# Edits to a minibinder against a SpoIIAA-like protein

The target was a SpoIIAA-like protein from Maricaulis.

Target sequence: MKHELEVDAENQWILVRFRGEIAEGDALALMQRAVQMPGWTPACDRIVVYEDDSDLNQLDVASFERLSAGLAEFIRAHYGDTPSRSAQVCNDVMKRVLLEFWVNLTEDGYPAKLQLFDTVQEAKAWLLRERKDRDGRD

Starting binder sequence: MRFRFRFRFPRNAARVKRRRVGGGEELLRLARPVVSEGEYDRLARRLRRYAEGEDDEDIVYGLFELAFEIFREYSAAA

Here is the predicted structure of the unmutated complex.
Amino acid sequence: MKHELEVDAENQWILVRFRGEIAEGDALALMQRAVQMPGWTPACDRIVVYEDDSDLNQLDVASFERLSAGLAEFIRAHYGDTPSRSAQVCNDVMKRVLLEFWVNLTEDGYPAKLQLFDTVQEAKAWLLRERKDRDGRD
Amino acid sequence: MRFRFRFRFPRNAARVKRRRVGGGEELLRLARPVVSEGEYDRLARRLRRYAEGEDDEDIVYGLFELAFEIFREYSAAA
């Protein structure tokens, strides 16, 4: 499997990088592994990067529907009432269109903020801004 | 349990997040070289209904299925 998984304890996020074929269940399996890794806490946000060589051809709408349900259940189970964010990163135009449909279909009622970005830097900046805004209210 | 996610361009505050609006326009642009004129016109009509906030599961699911079909056409052409 060419996918990469990291838990960044200092910055408090999970980082996934998809490379090559993405099978149904890969995202959820990686997230379930991440919460068992050193450094993970419910304060960890999620960054998922679709590298240029990643491939969605094995998937379909039903796969994405099951993904939304599985990830929502995962977030409720491991994050509880702790607010968290999922950042999706994709620079490829056609994959990005698919992910925009997925985000739009999933966002309402999802137990975390979900947003799509062109670059990892934009995703990280968003996460840090979200945390600053939350802390500033206190 | 069905794909009952409500999708609408969010009400006023969420409309400032342009990412949801751009997806339909990009889909039409990407579809142009790989679909017939009739298929393009049907896609454009469905996307207009989607952009107007119609909360019809069949329209949403159908659009996502068409987006996947277009994605596969590009992948096969590459």

Every structure and effect on binding reported here was computed, not measured.

## 1. L30I+L63F

Binder L30, in helix 1, touched target V93 and M94, and binder L63, in helix 3, touched target F101. Carrying L30I+L63F, the design was predicted to be a weaker binder than the parent sequence, which was retained. It could not be placed reliably on the target, so no contacts explained the loss or implicated either edit.

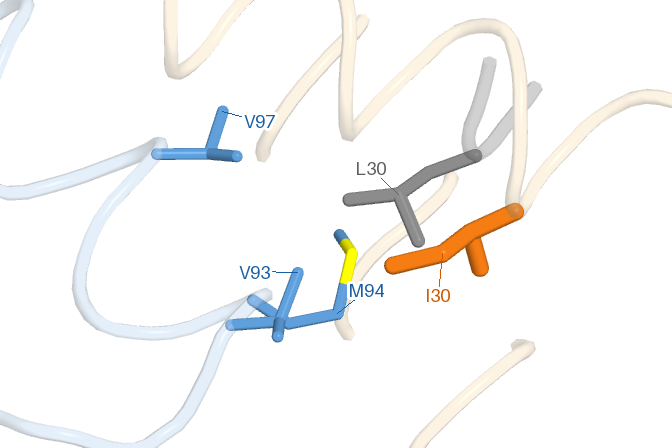
L30I beside target V93, M94 and V97, with the old side chain gray, the new one orange and target residues blue. The close-ups each come from a single predicted structure, whose polar contacts are dashed; only those that persist from model to model count as bonds in the text.

## 2. R6K

Binder R6, in the N-terminal loop, lay against target D108. R6K was a non-event for predicted binding and was not kept. The binder shifted position and K6 only grazed target E65, suggesting that the original contact mattered little.

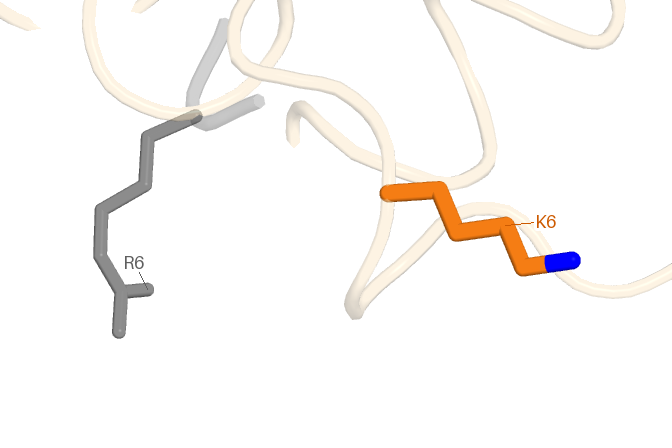
R6K, with the old binder overlaid on the new pose and no target residue near enough to draw.

## 3. F71Y

Binder F71, in helix 3, sat among target L56, N57, M94, K95 and L98. Compared with the parent sequence, F71Y produced tighter modelled binding and was carried forward. Y71 kept those contacts and added a hydrogen bond to the backbone of target L56. Its hydroxyl probably satisfied a polar group at the pocket's edge while preserving the fit of the ring.

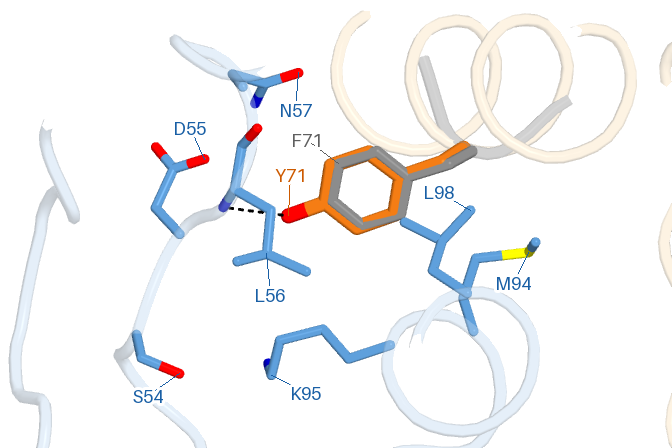
F71Y among target L56, N57, M94, K95 and L98.

## 4. K17I+Y61I

Binder K17, in helix 1, had no stable target contact, while binder Y61, in helix 3, touched target V61. With K17I+Y61I, the design was predicted to bind just as tightly, and the parent sequence stood. I17 reached target N104, I61 only brushed target V61 and L105, and the backbone of binder G23 lost its hydrogen bond to target E100. Gains and losses may have cancelled.

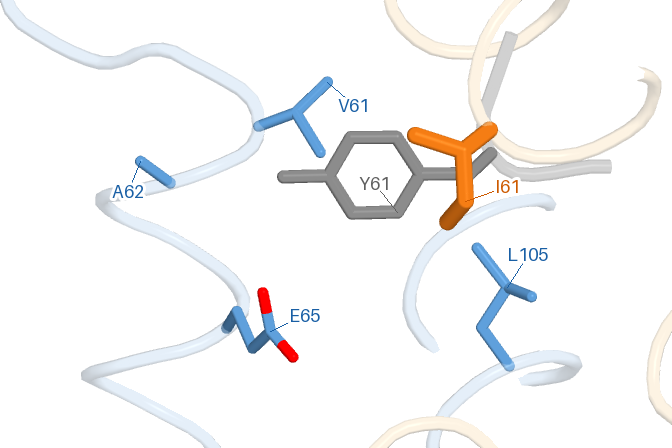
Y61I near target V61, A62, E65 and L105.

## 5. R48E

Binder R48, in helix 2, did not consistently touch the target. The design bearing R48E was expected to stick as well as the parent sequence and was set aside. E48 also stayed clear of the interface, which probably explained why the charge reversal was tolerated.

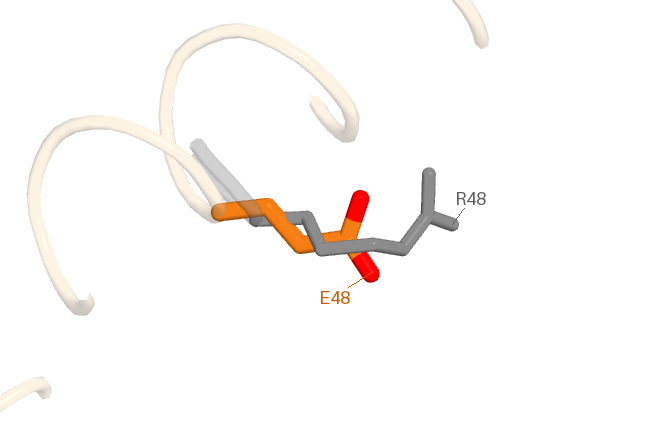
R48E, with no target residue close enough to show.

## 6. N12R+G23A

In binder helix 1, N12 had no stable partner, and the G23 backbone hydrogen-bonded to target E100. The computed verdict on N12R+G23A was improved binding, and this design became the parent sequence.

R12 formed a salt bridge with target D108, and the A23 methyl group met target F101. As the binder shifted, its R20 gained a hydrogen bond to the target N104 backbone, and its V60 and Y61 reached target F101 and L105, respectively. Binder F9 left target L105, and binder E26 left target V93. Charge pairing, added packing or alanine's greater helix preference could have helped, but the edits were not tested separately.

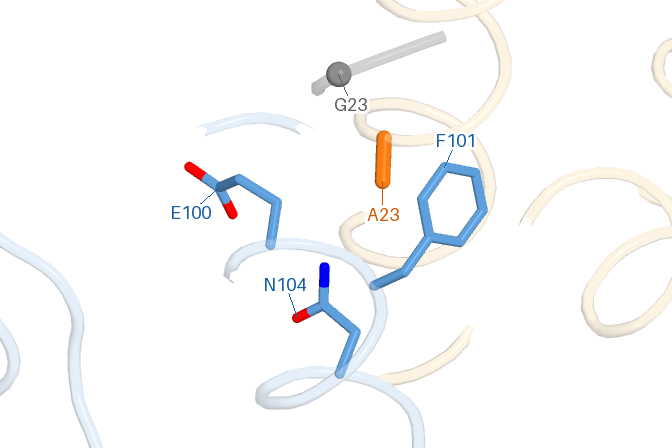
G23A beside target E100, F101 and N104.

## 7. R20S+L43F

Binder R20, in helix 1, touched target N104 and L105 and hydrogen-bonded to the N104 backbone. Binder L43, in helix 2, made no lasting target contact. Carrying R20S+L43F, the design was predicted to be a far stronger binder than the parent sequence, which it replaced.

S20 hydrogen-bonded to target N104, and both S20 and F43 rested against target F101. Binder V16 reached target N104, and binder R19 formed a salt bridge with target E100, while binder A23, L27 and V60 lost touch with target F101. The small serine may have let helix 1 settle closer as the new ring gave F101 an aromatic partner, although neither edit could be credited alone.

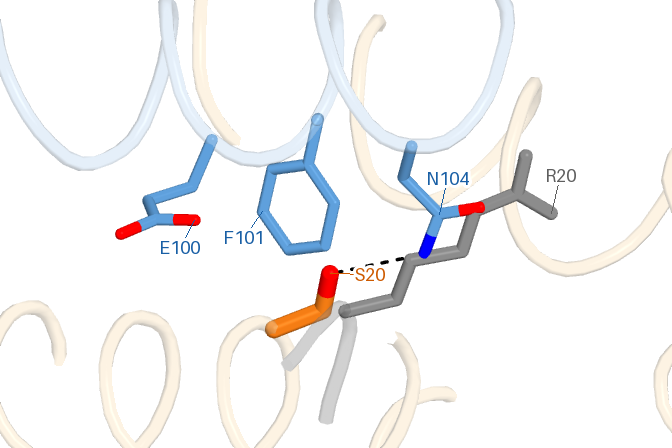
R20S near target E100, F101 and N104, with the old binder overlaid on the new pose.

## 8. E57A

Binder E57, in helix 3, grazed target L105. E57A made no real difference to predicted binding and was dropped. A57 was similarly peripheral, and new contacts from binder M1 to target S68, A69 and T106 apparently added little.

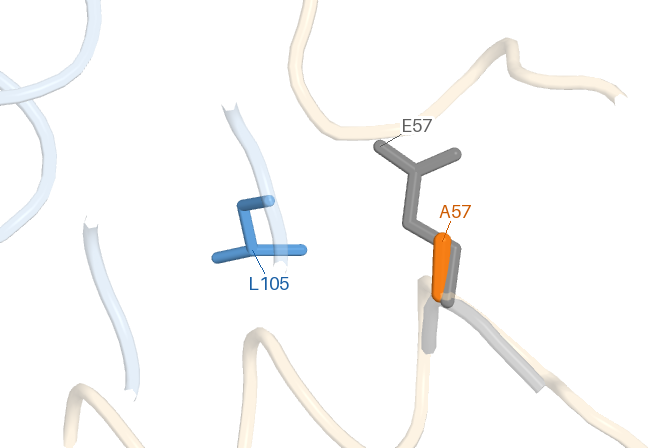
E57A beside target L105.

## 9. Y61K

Binder Y61 lay against target V61 and, in this parent sequence, hydrogen-bonded to target E65. Y61K produced equivalent modelled binding and was not adopted. K61 still touched target V61 and formed a salt bridge with target E65. Together with the earlier isoleucine variant, this suggested a permissive position.

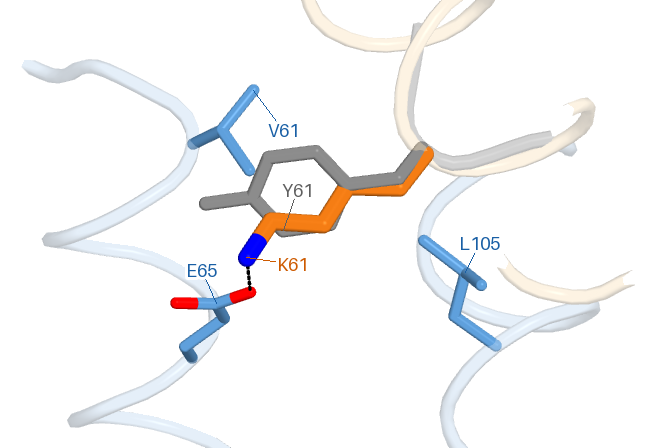
Y61K near target V61, E65 and L105.

## 10. F5I

Binder F5, in the N-terminal loop, no longer held a stable target contact. With F5I, the modelled design appeared to bind just as tightly, so the parent sequence remained. I5 touched target L105, but a contact from a possibly mobile loop may have been worth little.

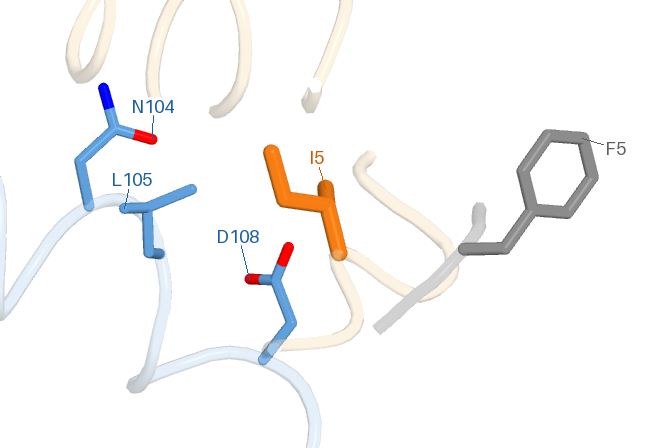
F5I near target N104, L105 and D108, with the old binder superimposed on the new pose.

## 11. R15K+A67M

Binder R15, in helix 1, lacked a regular target partner, and binder A67, in helix 3, touched target F101. The design bearing R15K+A67M was expected to stick far worse than the parent sequence and was discarded.

K15 stayed out of contact, whereas M67 touched target V97, L98 and F101. Binder F43 lost target F101, and binder Y50 and V60 lost target N104. New links from binder F7 to target L105 and from binder R19 to target N104 and E107 did not compensate. Methionine plausibly crowded a space suited to alanine, though its effect was not isolated.

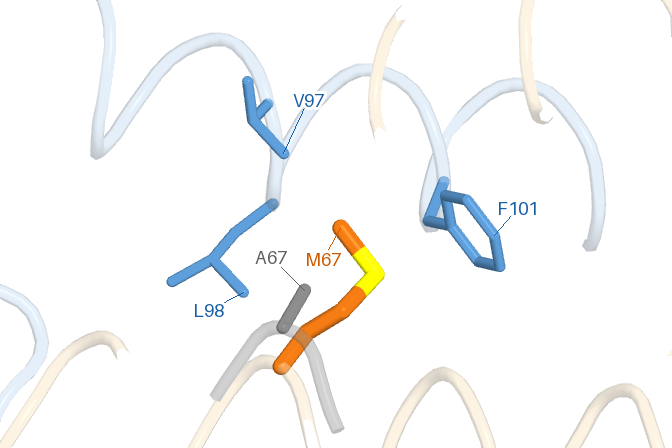
A67M among target V97, L98 and F101.

## 12. R6G+A23L

Binder loop residue R6 brushed target D108, and binder A23, in helix 1, touched target V97 and E100. The computed verdict on R6G+A23L was greatly worsened binding, and neither edit was kept. G6 made no stable contact, and L23 met target E100 and F101. Binder V16 lost target N104, and binder R19 lost its packing and salt bridge with target E100. Leucine may have wedged helix 1 away, although a looser loop from glycine could also have contributed.

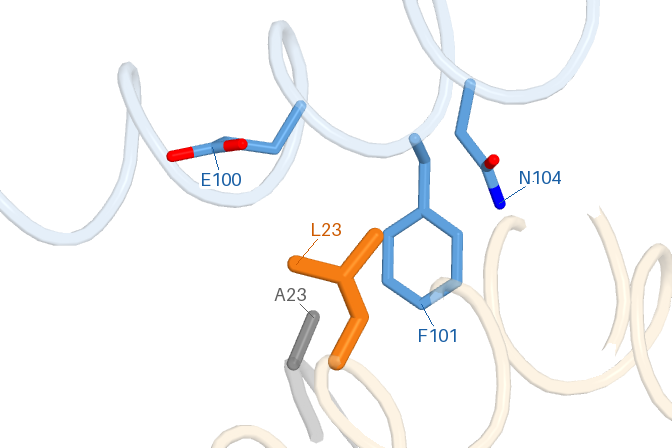
A23L near target E100, F101 and N104, with the old binder overlaid on the new pose.

## 13. F7Y

Binder F7, in the N-terminal loop, had no persistent target contact. Carrying F7Y, the design was predicted to bind no differently from the parent sequence, which was retained. Y7 did not engage the target either, so its hydroxyl presumably found no partner there.

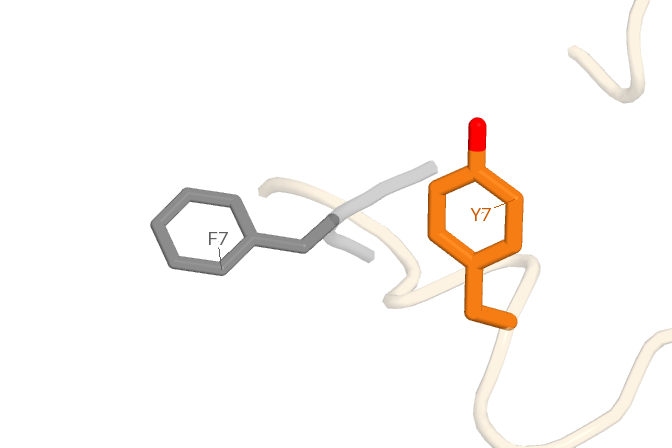
F7Y, with the old binder superimposed on the new pose and no target residue within drawing range.

## 14. F5I+L30E

Binder F5 lay off the interface, and binder L30 touched target V93 and M94. F5I+L30E was neutral for predicted binding and was not carried forward. This time I5 found no stable contact. E30 kept only target M94, and binder E26 lost target V93, suggesting that packing against V93 was dispensable.

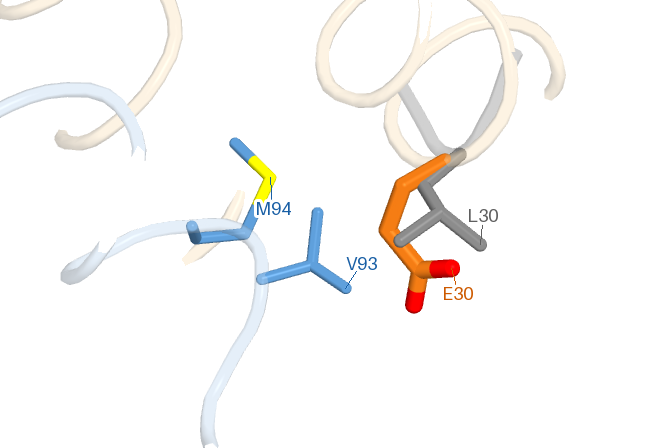
L30E beside target V93 and M94.

## 15. G62E

Binder G62, in helix 3, made no regular contact with the target. Compared with the parent sequence, G62E produced equivalent computed binding and was left out. E62 also had no target partner and probably faced solvent.

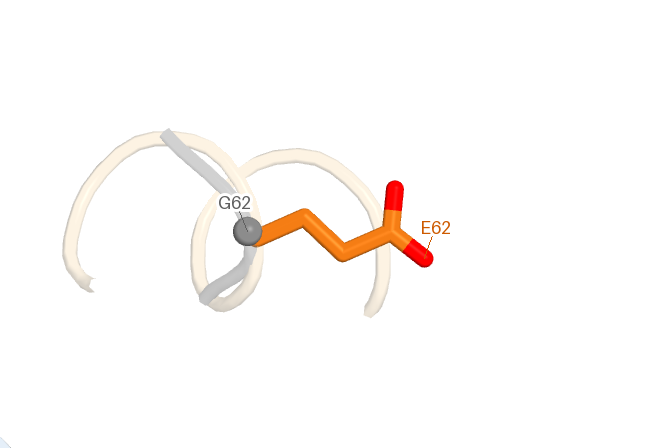
G62E, with no target residue near enough to draw.

## 16. F64Y+Y71V

In helix 3, binder F64 nestled among target V61, F64, L98, F101, W102 and L105. Binder Y71 touched target L56, N57, M94, K95 and L98 and hydrogen-bonded to the L56 backbone. With F64Y+Y71V, the design was predicted to bind less tightly, and the parent sequence stood.

Y64 kept its neighbors and added a hydrogen bond to the target L98 backbone, but V71 retained only target M94 and L98. Losing the ring and hydrogen bond at position 71 was a likely cost, and burying a hydroxyl at position 64 may have been another.

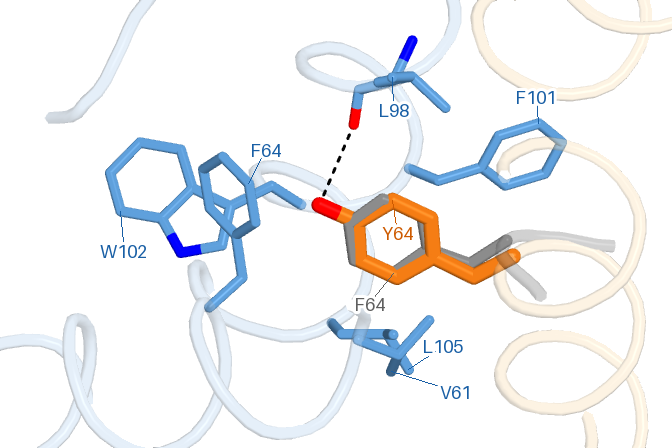
Binder F64Y among target V61, F64, L98, F101, W102 and L105.

## 17. V16L

Binder V16, in helix 1, touched target N104. The design bearing V16L was expected to stick as well as the parent sequence and was not kept. L16 preserved that contact, suggesting room for a slightly larger side chain. Binder F5 reached target L105, binder R8 hydrogen-bonded to target N104, and binder E26 lost target V93.

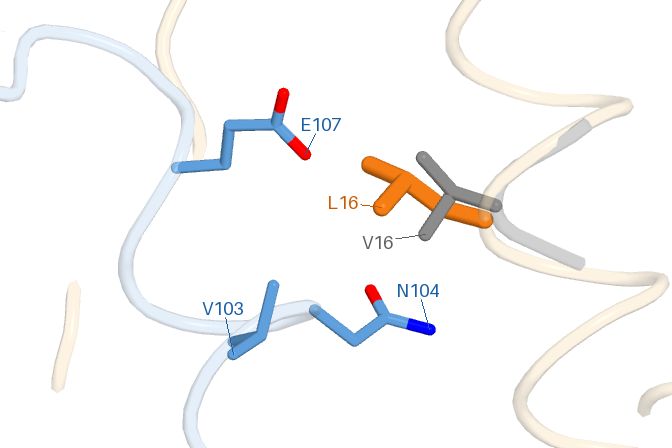
V16L near target V103, N104 and E107.

## The best design and what the predictions favored

The best was design 7, which carried N12R+R20S+G23A+L43F+F71Y and was predicted to bind far more tightly than the starting binder, with a confidently modelled interface.

Final sequence: MRFRFRFRFPRRAARVKRRSVGAGEELLRLARPVVSEGEYDRFARRLRRYAEGEDDEDIVYGLFELAFEIYREYSAAA

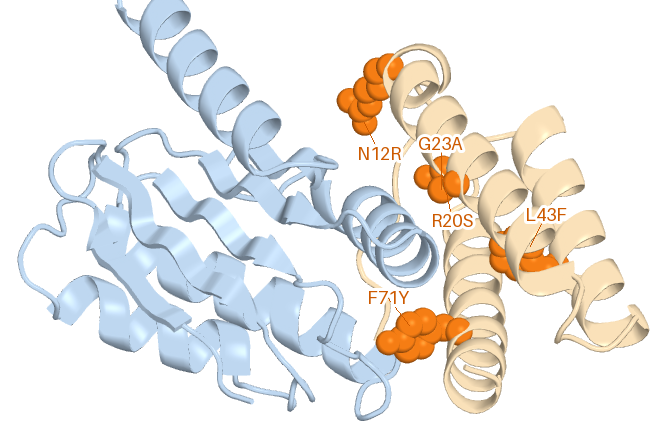
The final complex, with the target pale blue, the binder pale orange and side chains that differ from the start as orange spheres.

The predictions favored aromatic binder residues over the target's hydrophobic surface. In helix 3, binder F64 and F68 covered the region around target V61, F64 and L98. Tyrosine at binder position 71 added a hydrogen bond to the target L56 backbone and was the only gain traced to a single edit.

Around target F101, the favored binder combined an aromatic residue at position 43 with small ones at 20, 23 and 67, and kept leucine at 63. Polar contacts bordered this core: binder S20 and Y50 hydrogen-bonded to target N104, while binder R12 and R19 paired with acidic target D108 and E100, respectively.

The predictions disfavored designs with bulkier side chains at binder positions 23, 63 or 67, as well as F64Y+Y71V, although each warning came from paired edits. The substitutions tested alone at binder positions 5, 6, 7, 16, 48, 57, 61 and 62 changed little, even when they added contacts.